Fitting a minibinder to a bacterial lipoprotein

The target was a lipoprotein from Gammaproteobacteria, and the sequence used may represent just one domain of it.

Target sequence: MRKFMLFLLPLFIAACAASGEQRDKFDEMAVYDRHAGATQSWVRYTSIRNWYAVGIHSVVFEMDRNRHYLVELIGPCDLDLDSAIAMRLVNTRRNVLSEFDRVVVGGQQCQIQSIRRLDLEAVQAELEDKDRSLPDGQGSLETETDQSSGGT

The starting design was a helical minibinder of 85 residues: SFLEREFPKLDFYDAKGVNEYLEEVKEEIKDFEEPDRNFLLLAVARVRNYAKMNASKSEAIRAHAAYEIKRGLEAILEFIEDVQN

The site combined the target's strand residues Trp42, Arg44, Val96 and Ser98 with loop residues including Thr39, Ser41, Thr92, Arg93, Glu99 and Phe100. The binder faced it with its third and fourth helices. A script chose the changes, and each mutant was built from and compared with the best design so far, the incumbent. All structures and outcomes here were computed, and none was measured.

The first mutant, L42Q+F79L, scored far below the starting design. The binder's Leu42, on helix 3, had rested against the target's Thr92 and Phe100, while its Phe79, on helix 4, lay against the target's Trp42. The mutant could not be placed reliably on the target. One change made a greasy side chain polar and the other removed an aromatic ring, so either could have been responsible.

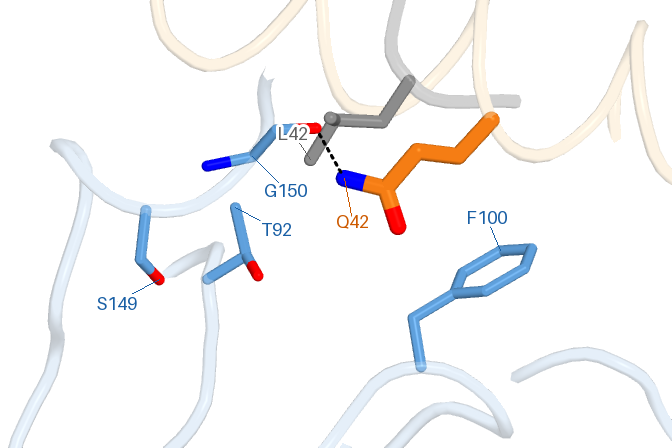
L42Q near the target's Thr92 and Phe100, with the old side chain in gray, the new one in orange and target residues in blue. The close-ups each come from a single predicted structure, whose polar contacts are dashed; only those that persist from model to model count as bonds in the text.

L42E alone was also far inferior by the score, and again the prediction settled on no convincing complex. A carboxylate is costly to bury without a partner, and the ring of the target's Phe100 probably made a poor neighbor for it.

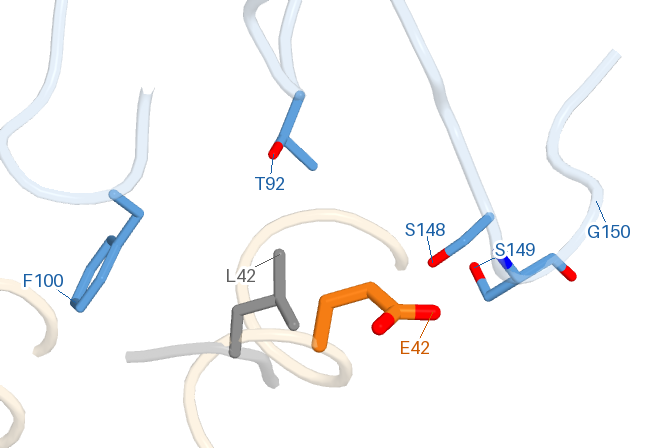
L42E beside the target's Thr92 and Phe100.

P35G+E81D scored far above the starting design and became the incumbent. The binder's Pro35, on helix 3, had leaned on the target's Arg93, which glycine only grazed, and the binder's Glu33 now formed a salt bridge with that arginine. Position 81, on helix 4, had no lasting contact with the target before or after. Removing the rigid proline may have let the nearby backbone settle more comfortably, but the two changes were not separated, and both were carried forward.

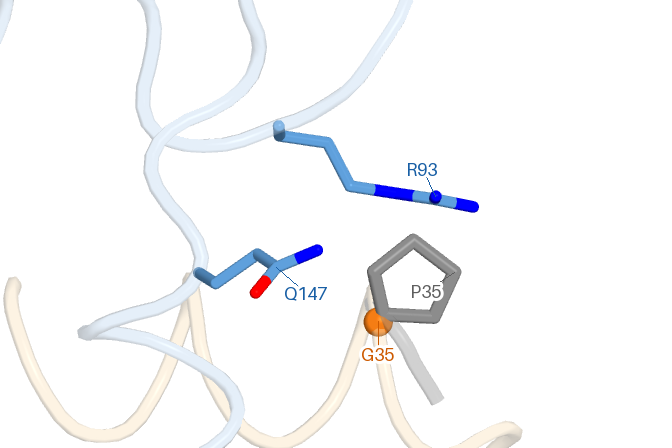
P35G with the target's Arg93 and Gln147.

R71L fell far below the new incumbent. From helix 4, the binder's Arg71 had made a hydrogen bond to the target's Ser41 and a salt bridge with Glu99. Leucine, shorter and unable to form either bond, lost steady contact with the target. This polar corner seemed to need the reach and charge of arginine.

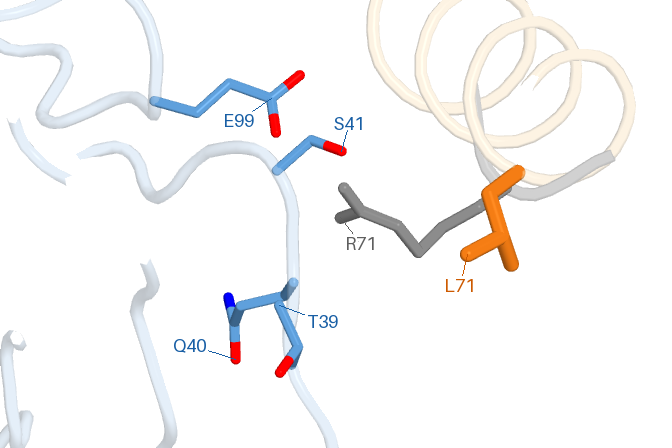
L42V is not the only branched substitution drawn here; this view shows R71L with the target's Thr39, Ser41 and Glu99.

L42V scored about level with the incumbent and was not kept. Valine still met the target's Thr92 and Phe100, and the binder's neighboring Phe39 picked up a contact with Thr92. A slightly smaller hydrocarbon could apparently do leucine's job.

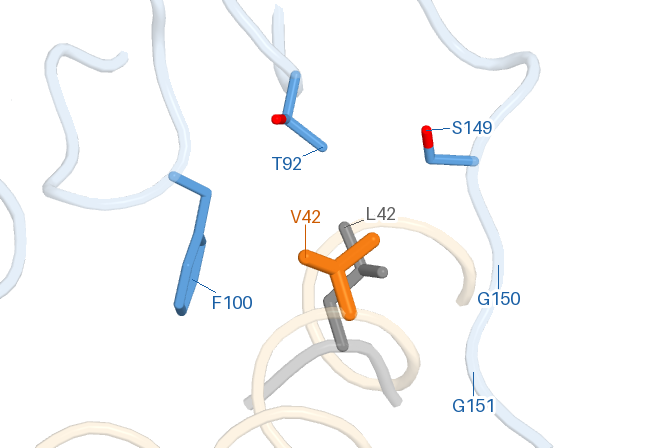
L42V next to the target's Thr92 and Phe100.

G35A+A75G was roughly equal by the score, so the incumbent stayed. Alanine at binder position 35 restored packing against the target's Arg93. On helix 4, glycine kept the hydrogen bond that Ala75 had made to the target's Trp42, as might be expected of a bond made through the backbone. The binder also lost Glu33's salt bridge with Arg93 and Arg71's hydrogen bond to Ser41, which suggests that neither was indispensable.

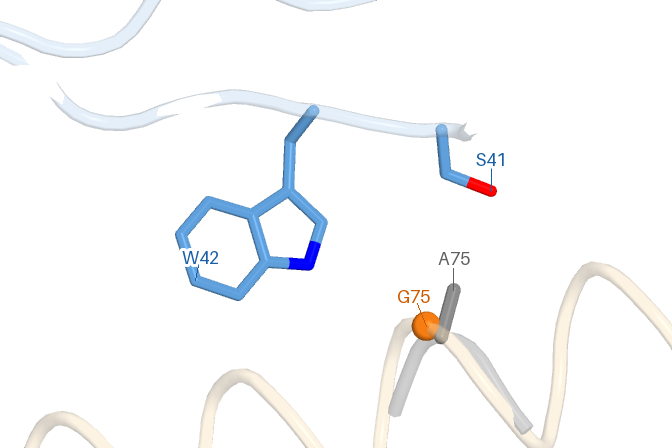
A75G alongside the target's Ser41 and Trp42.

D82E scored below the incumbent. The binder's Asp82, near the end of helix 4, had touched the target's Trp42 and formed a salt bridge with Arg44. Glutamate kept both interactions and added some packing against Arg44, so the contacts do not explain the drop. Holding a longer, more flexible side chain in place may have cost more than it returned.

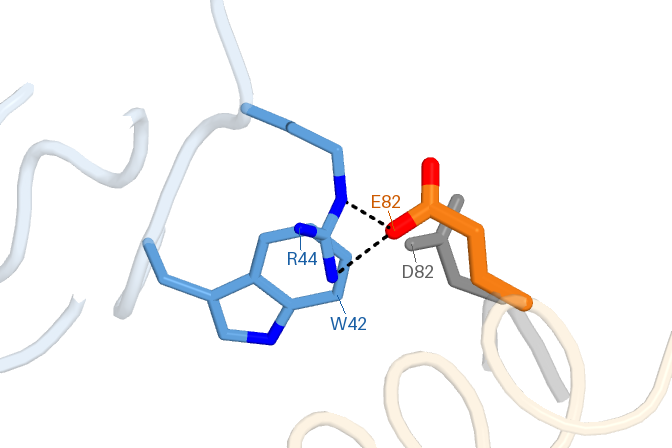
D82E with the target's Trp42 and Arg44.

D36Q was far inferior by the score. The binder's Asp36, on helix 3, had formed a salt bridge with the target's Arg93, and with glutamine there the binding arrangement became uncertain. An amide can still make hydrogen bonds, so the likely loss was the negative charge, perhaps along with aspartate's shorter reach.

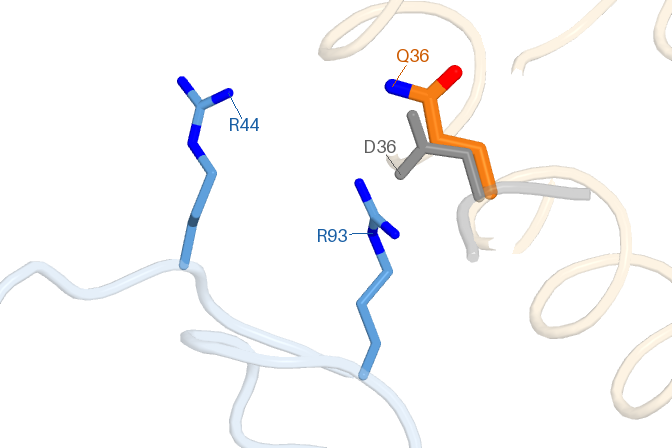
D36Q near the target's Arg44 and Arg93.

R46P+F79A also scored far below the incumbent. The binder's Arg46, on helix 3, had paired with the target's Glu99 while lying against Phe100, and Phe79 had covered Trp42. No dependable pose remained. Proline removed the charge and tends to break a helix, while alanine removed the aromatic ring, leaving several plausible causes.

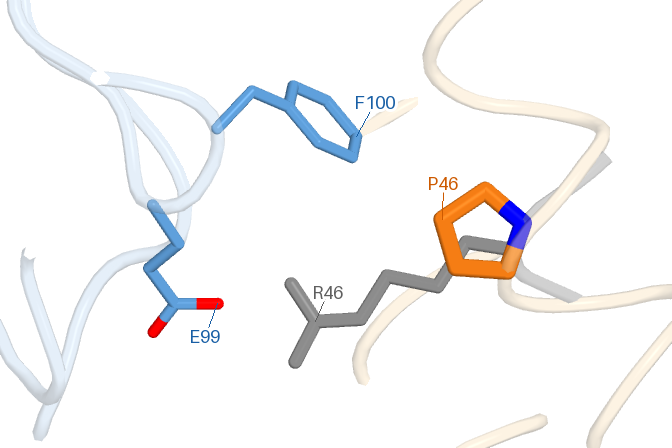
R46P with the target's Glu99 and Phe100, the mutant laid onto the earlier design's pose.

L42W landed far below the incumbent by the score. Tryptophan kept leucine's contacts with the target's Thr92 and Phe100 and also reached Gly150 and Gly151, near the end of the target chain. Touching more of the target did not help. Since valine had been tolerated, the broad indole ring was probably too bulky or the wrong shape for this spot.

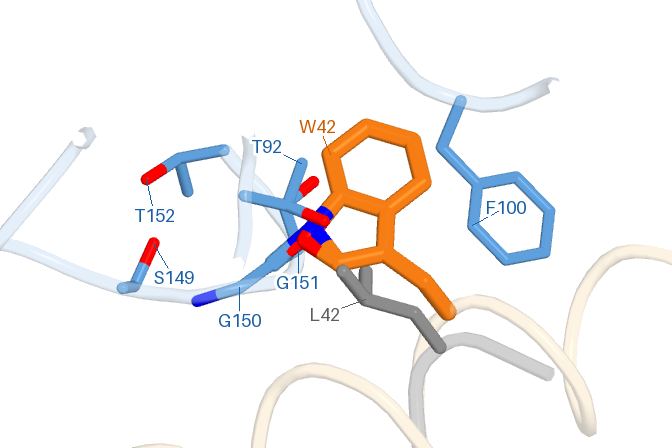
L42W among the target's Thr92, Phe100, Gly150 and Gly151.

E24L+D82E was inferior by the score. Binder position 24, on helix 2, stayed out of regular contact with the target as either residue. Glu82 again held the target's Trp42 and Arg44. The result resembled that of D82E alone, so there was no sign that the leucine made up for it.

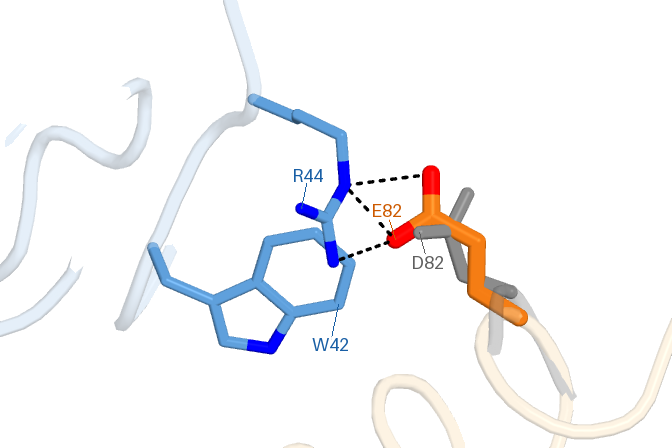
D82E, from the mutant also carrying E24L, beside the target's Trp42 and Arg44.

F39E+F79L scored far below the incumbent. The binder's Phe39 had sat at the heart of the interface, surrounded by the target's Trp42, Arg93, Val96, Ser98 and Phe100. With glutamate there and leucine in place of Phe79, the prediction found no trustworthy way to dock the binder. Putting a charge among those largely nonpolar surfaces is a likely cause, although the change at 79 may have contributed.

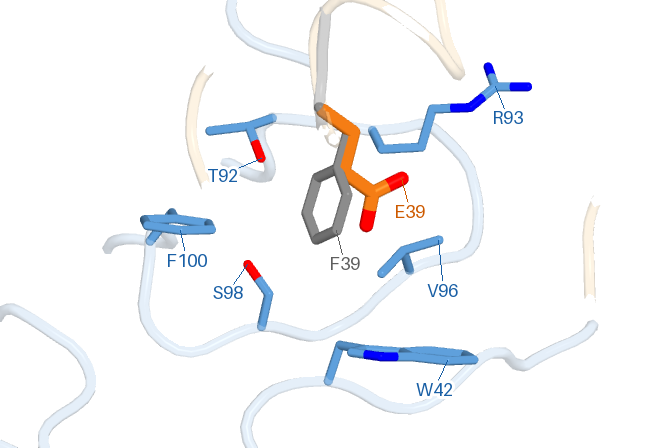
F39E with the target's Trp42, Arg93, Val96, Ser98 and Phe100, the mutant laid onto the earlier design's pose.

D36M was far inferior by the score as well. The binder's salt bridge from position 36 to the target's Arg93 was no longer possible, and the complex was poorly defined. A polar replacement and a greasy one had now fared alike, which pointed to the carboxylate as the feature that mattered.

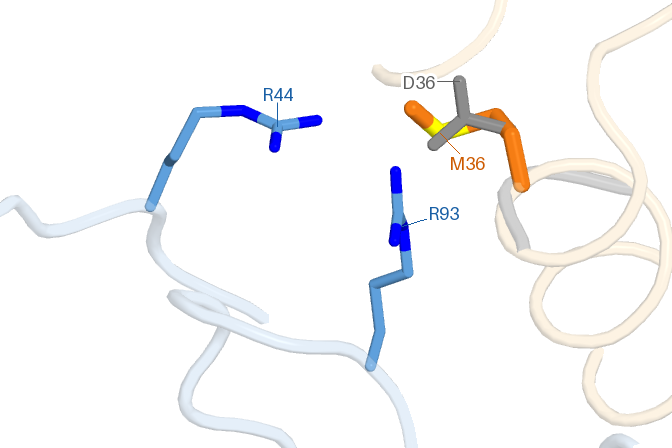
D36M near the target's Arg44 and Arg93, the mutant laid onto the earlier design's pose.

L42Y+E78R scored below the incumbent. Tyrosine retained the contacts with the target's Thr92 and Phe100. On helix 4, the binder's Glu78 had only brushed the target's Trp42, whereas arginine packed against it and made a hydrogen bond to its backbone. A ring at binder position 42 may have cost more than the arginine gained, but neither change was tested alone.

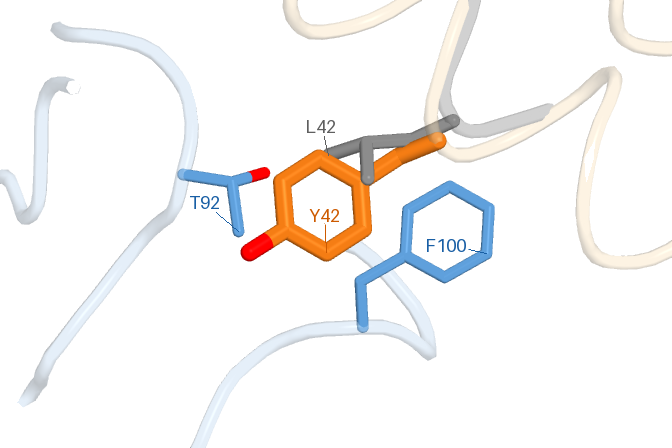
L42Y with the target's Thr92 and Phe100.

A43M scored above the incumbent and took its place. The binder's Ala43, on helix 3, had touched only the target's Phe100, but methionine reached Trp42 too. The binder's Arg46 also gained a hydrogen bond to the target's Ser41. Methionine is long, flexible and comfortable against aromatic rings, and it plausibly filled space that alanine had left empty. Later mutants carried it along with Gly35 and Asp81.

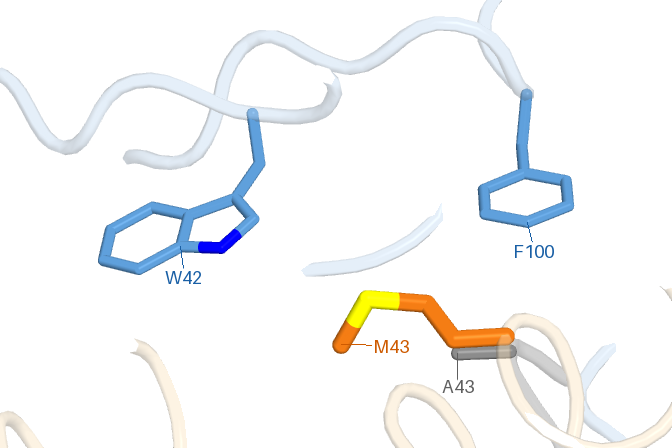
A43M with the target's Trp42 and Phe100.

L42F+F79M fell far below this incumbent by the score. Phenylalanine at binder position 42 kept the target's Phe100 but traded Thr92 for Gly151. Met79 still lay against the target's Trp42, and the binder's Arg46 lost its hydrogen bond to Ser41. The result fitted the idea that rings sit badly at binder position 42, though losing the ring at 79 could also have hurt.

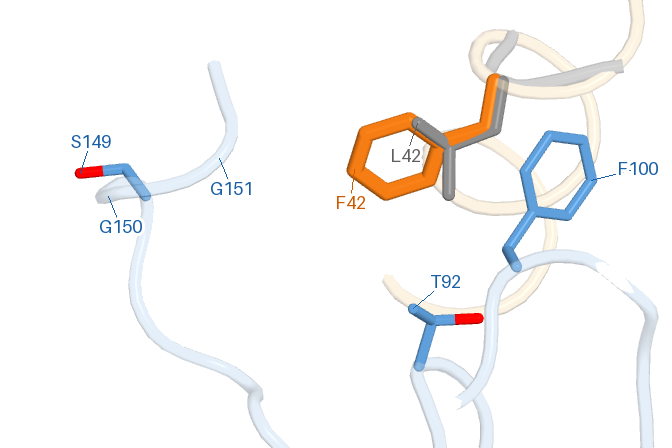
L42F beside the target's Thr92, Phe100 and Gly151.

R71Y+D82Y was far inferior by the score. The binder's Tyr71 packed against the target's Thr39, Gln40, Ser41 and Glu99, with hydrogen bonds to Glu99 and to the backbone of Gln40 and Ser41. Tyr82 rested on Arg44 but no longer touched Trp42. The salt bridges at both positions were gone, as were Met43's contact with Trp42 and Arg46's bond to Ser41. The new neutral contacts apparently could not replace what was lost.

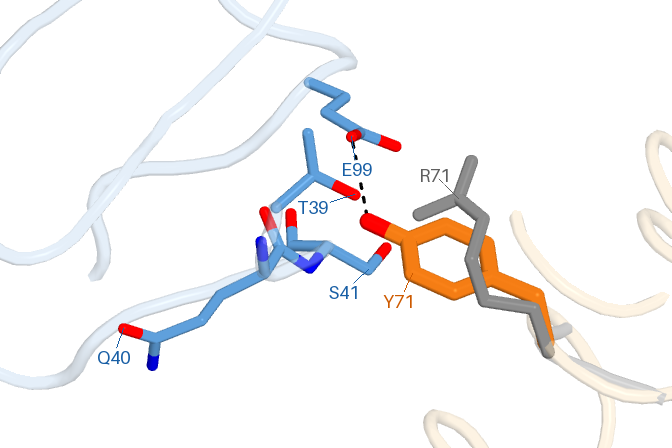
R71Y with the target's Thr39, Gln40, Ser41 and Glu99, the old binder laid onto the new pose.

R71T scored below the incumbent. Threonine kept none of arginine's contacts with the target's Thr39, Ser41 and Glu99. The binder's Met43 again slipped off Trp42, and Arg46 lost Ser41. Being polar seemed insufficient at position 71 without the length and positive charge to engage Glu99.

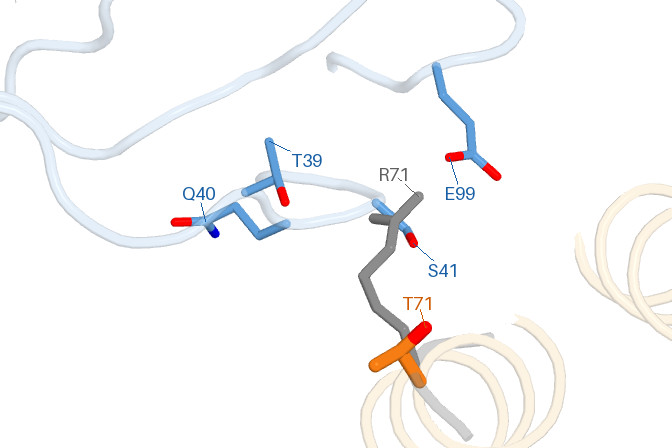
R71T near the target's Thr39, Ser41 and Glu99.

G35N scored about the same as the incumbent and was not adopted. Where glycine had hardly met the target's Arg93, asparagine packed against it and against Gln147. The binder's Met43 lost its contact with Trp42, so the gains and losses may have canceled, or these contacts may each have mattered little.

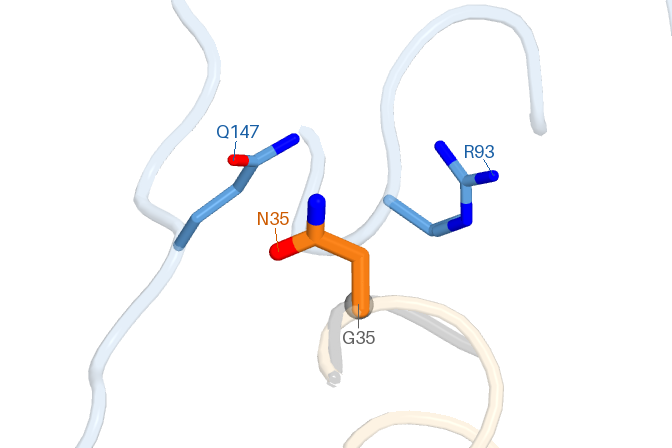
G35N with the target's Arg93 and Gln147.

The best design overall was therefore P35G+E81D+A43M, which scored far above the start and had a confidently predicted interface.

Its sequence: SFLEREFPKLDFYDAKGVNEYLEEVKEEIKDFEEGDRNFLLLMVARVRNYAKMNASKSEAIRAHAAYEIKRGLEAILEFIDDVQN

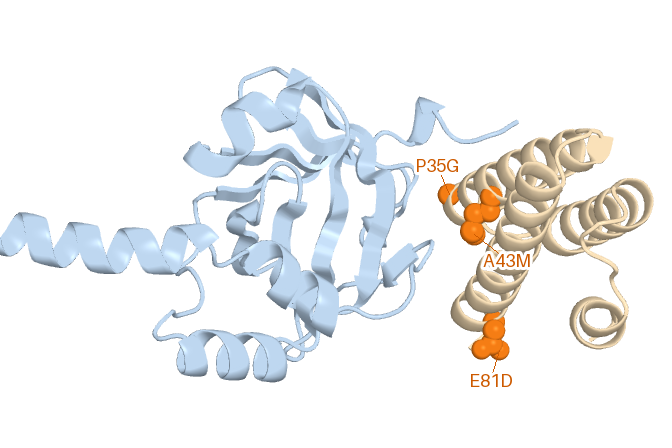
The whole final complex, with the target in pale blue, the binder in pale orange and the side chains that differ from the start as orange spheres.

Against this target, the predictions favor a nonpolar center over its Trp42 and Phe100, ringed by matched charges. In the center, the binder's Phe39 made the broadest contact and Phe79 covered Trp42. Every mutant that replaced either scored far lower, although always with a second change present. Binder position 43 did better with methionine than alanine. Position 42 suited a modest aliphatic side chain, leucine or valine, while mutants with polar, charged or aromatic residues there all fell behind.

Around the rim, the predictions favor aspartate at binder position 36 for the target's Arg93, aspartate over glutamate at 82 for Arg44, and arginine at 71 for Glu99. The binder's Arg46 shared that glutamate, though it was never changed alone. Position 35 accepted glycine, alanine or asparagine, with the proline's removal a possible source of the largest gain, and position 75 contributed through its backbone. The things to avoid, on these predictions, are burying a charge in the center, giving up the salt bridges from binder positions 36 and 71, and adding bulk merely because it touches more of the target.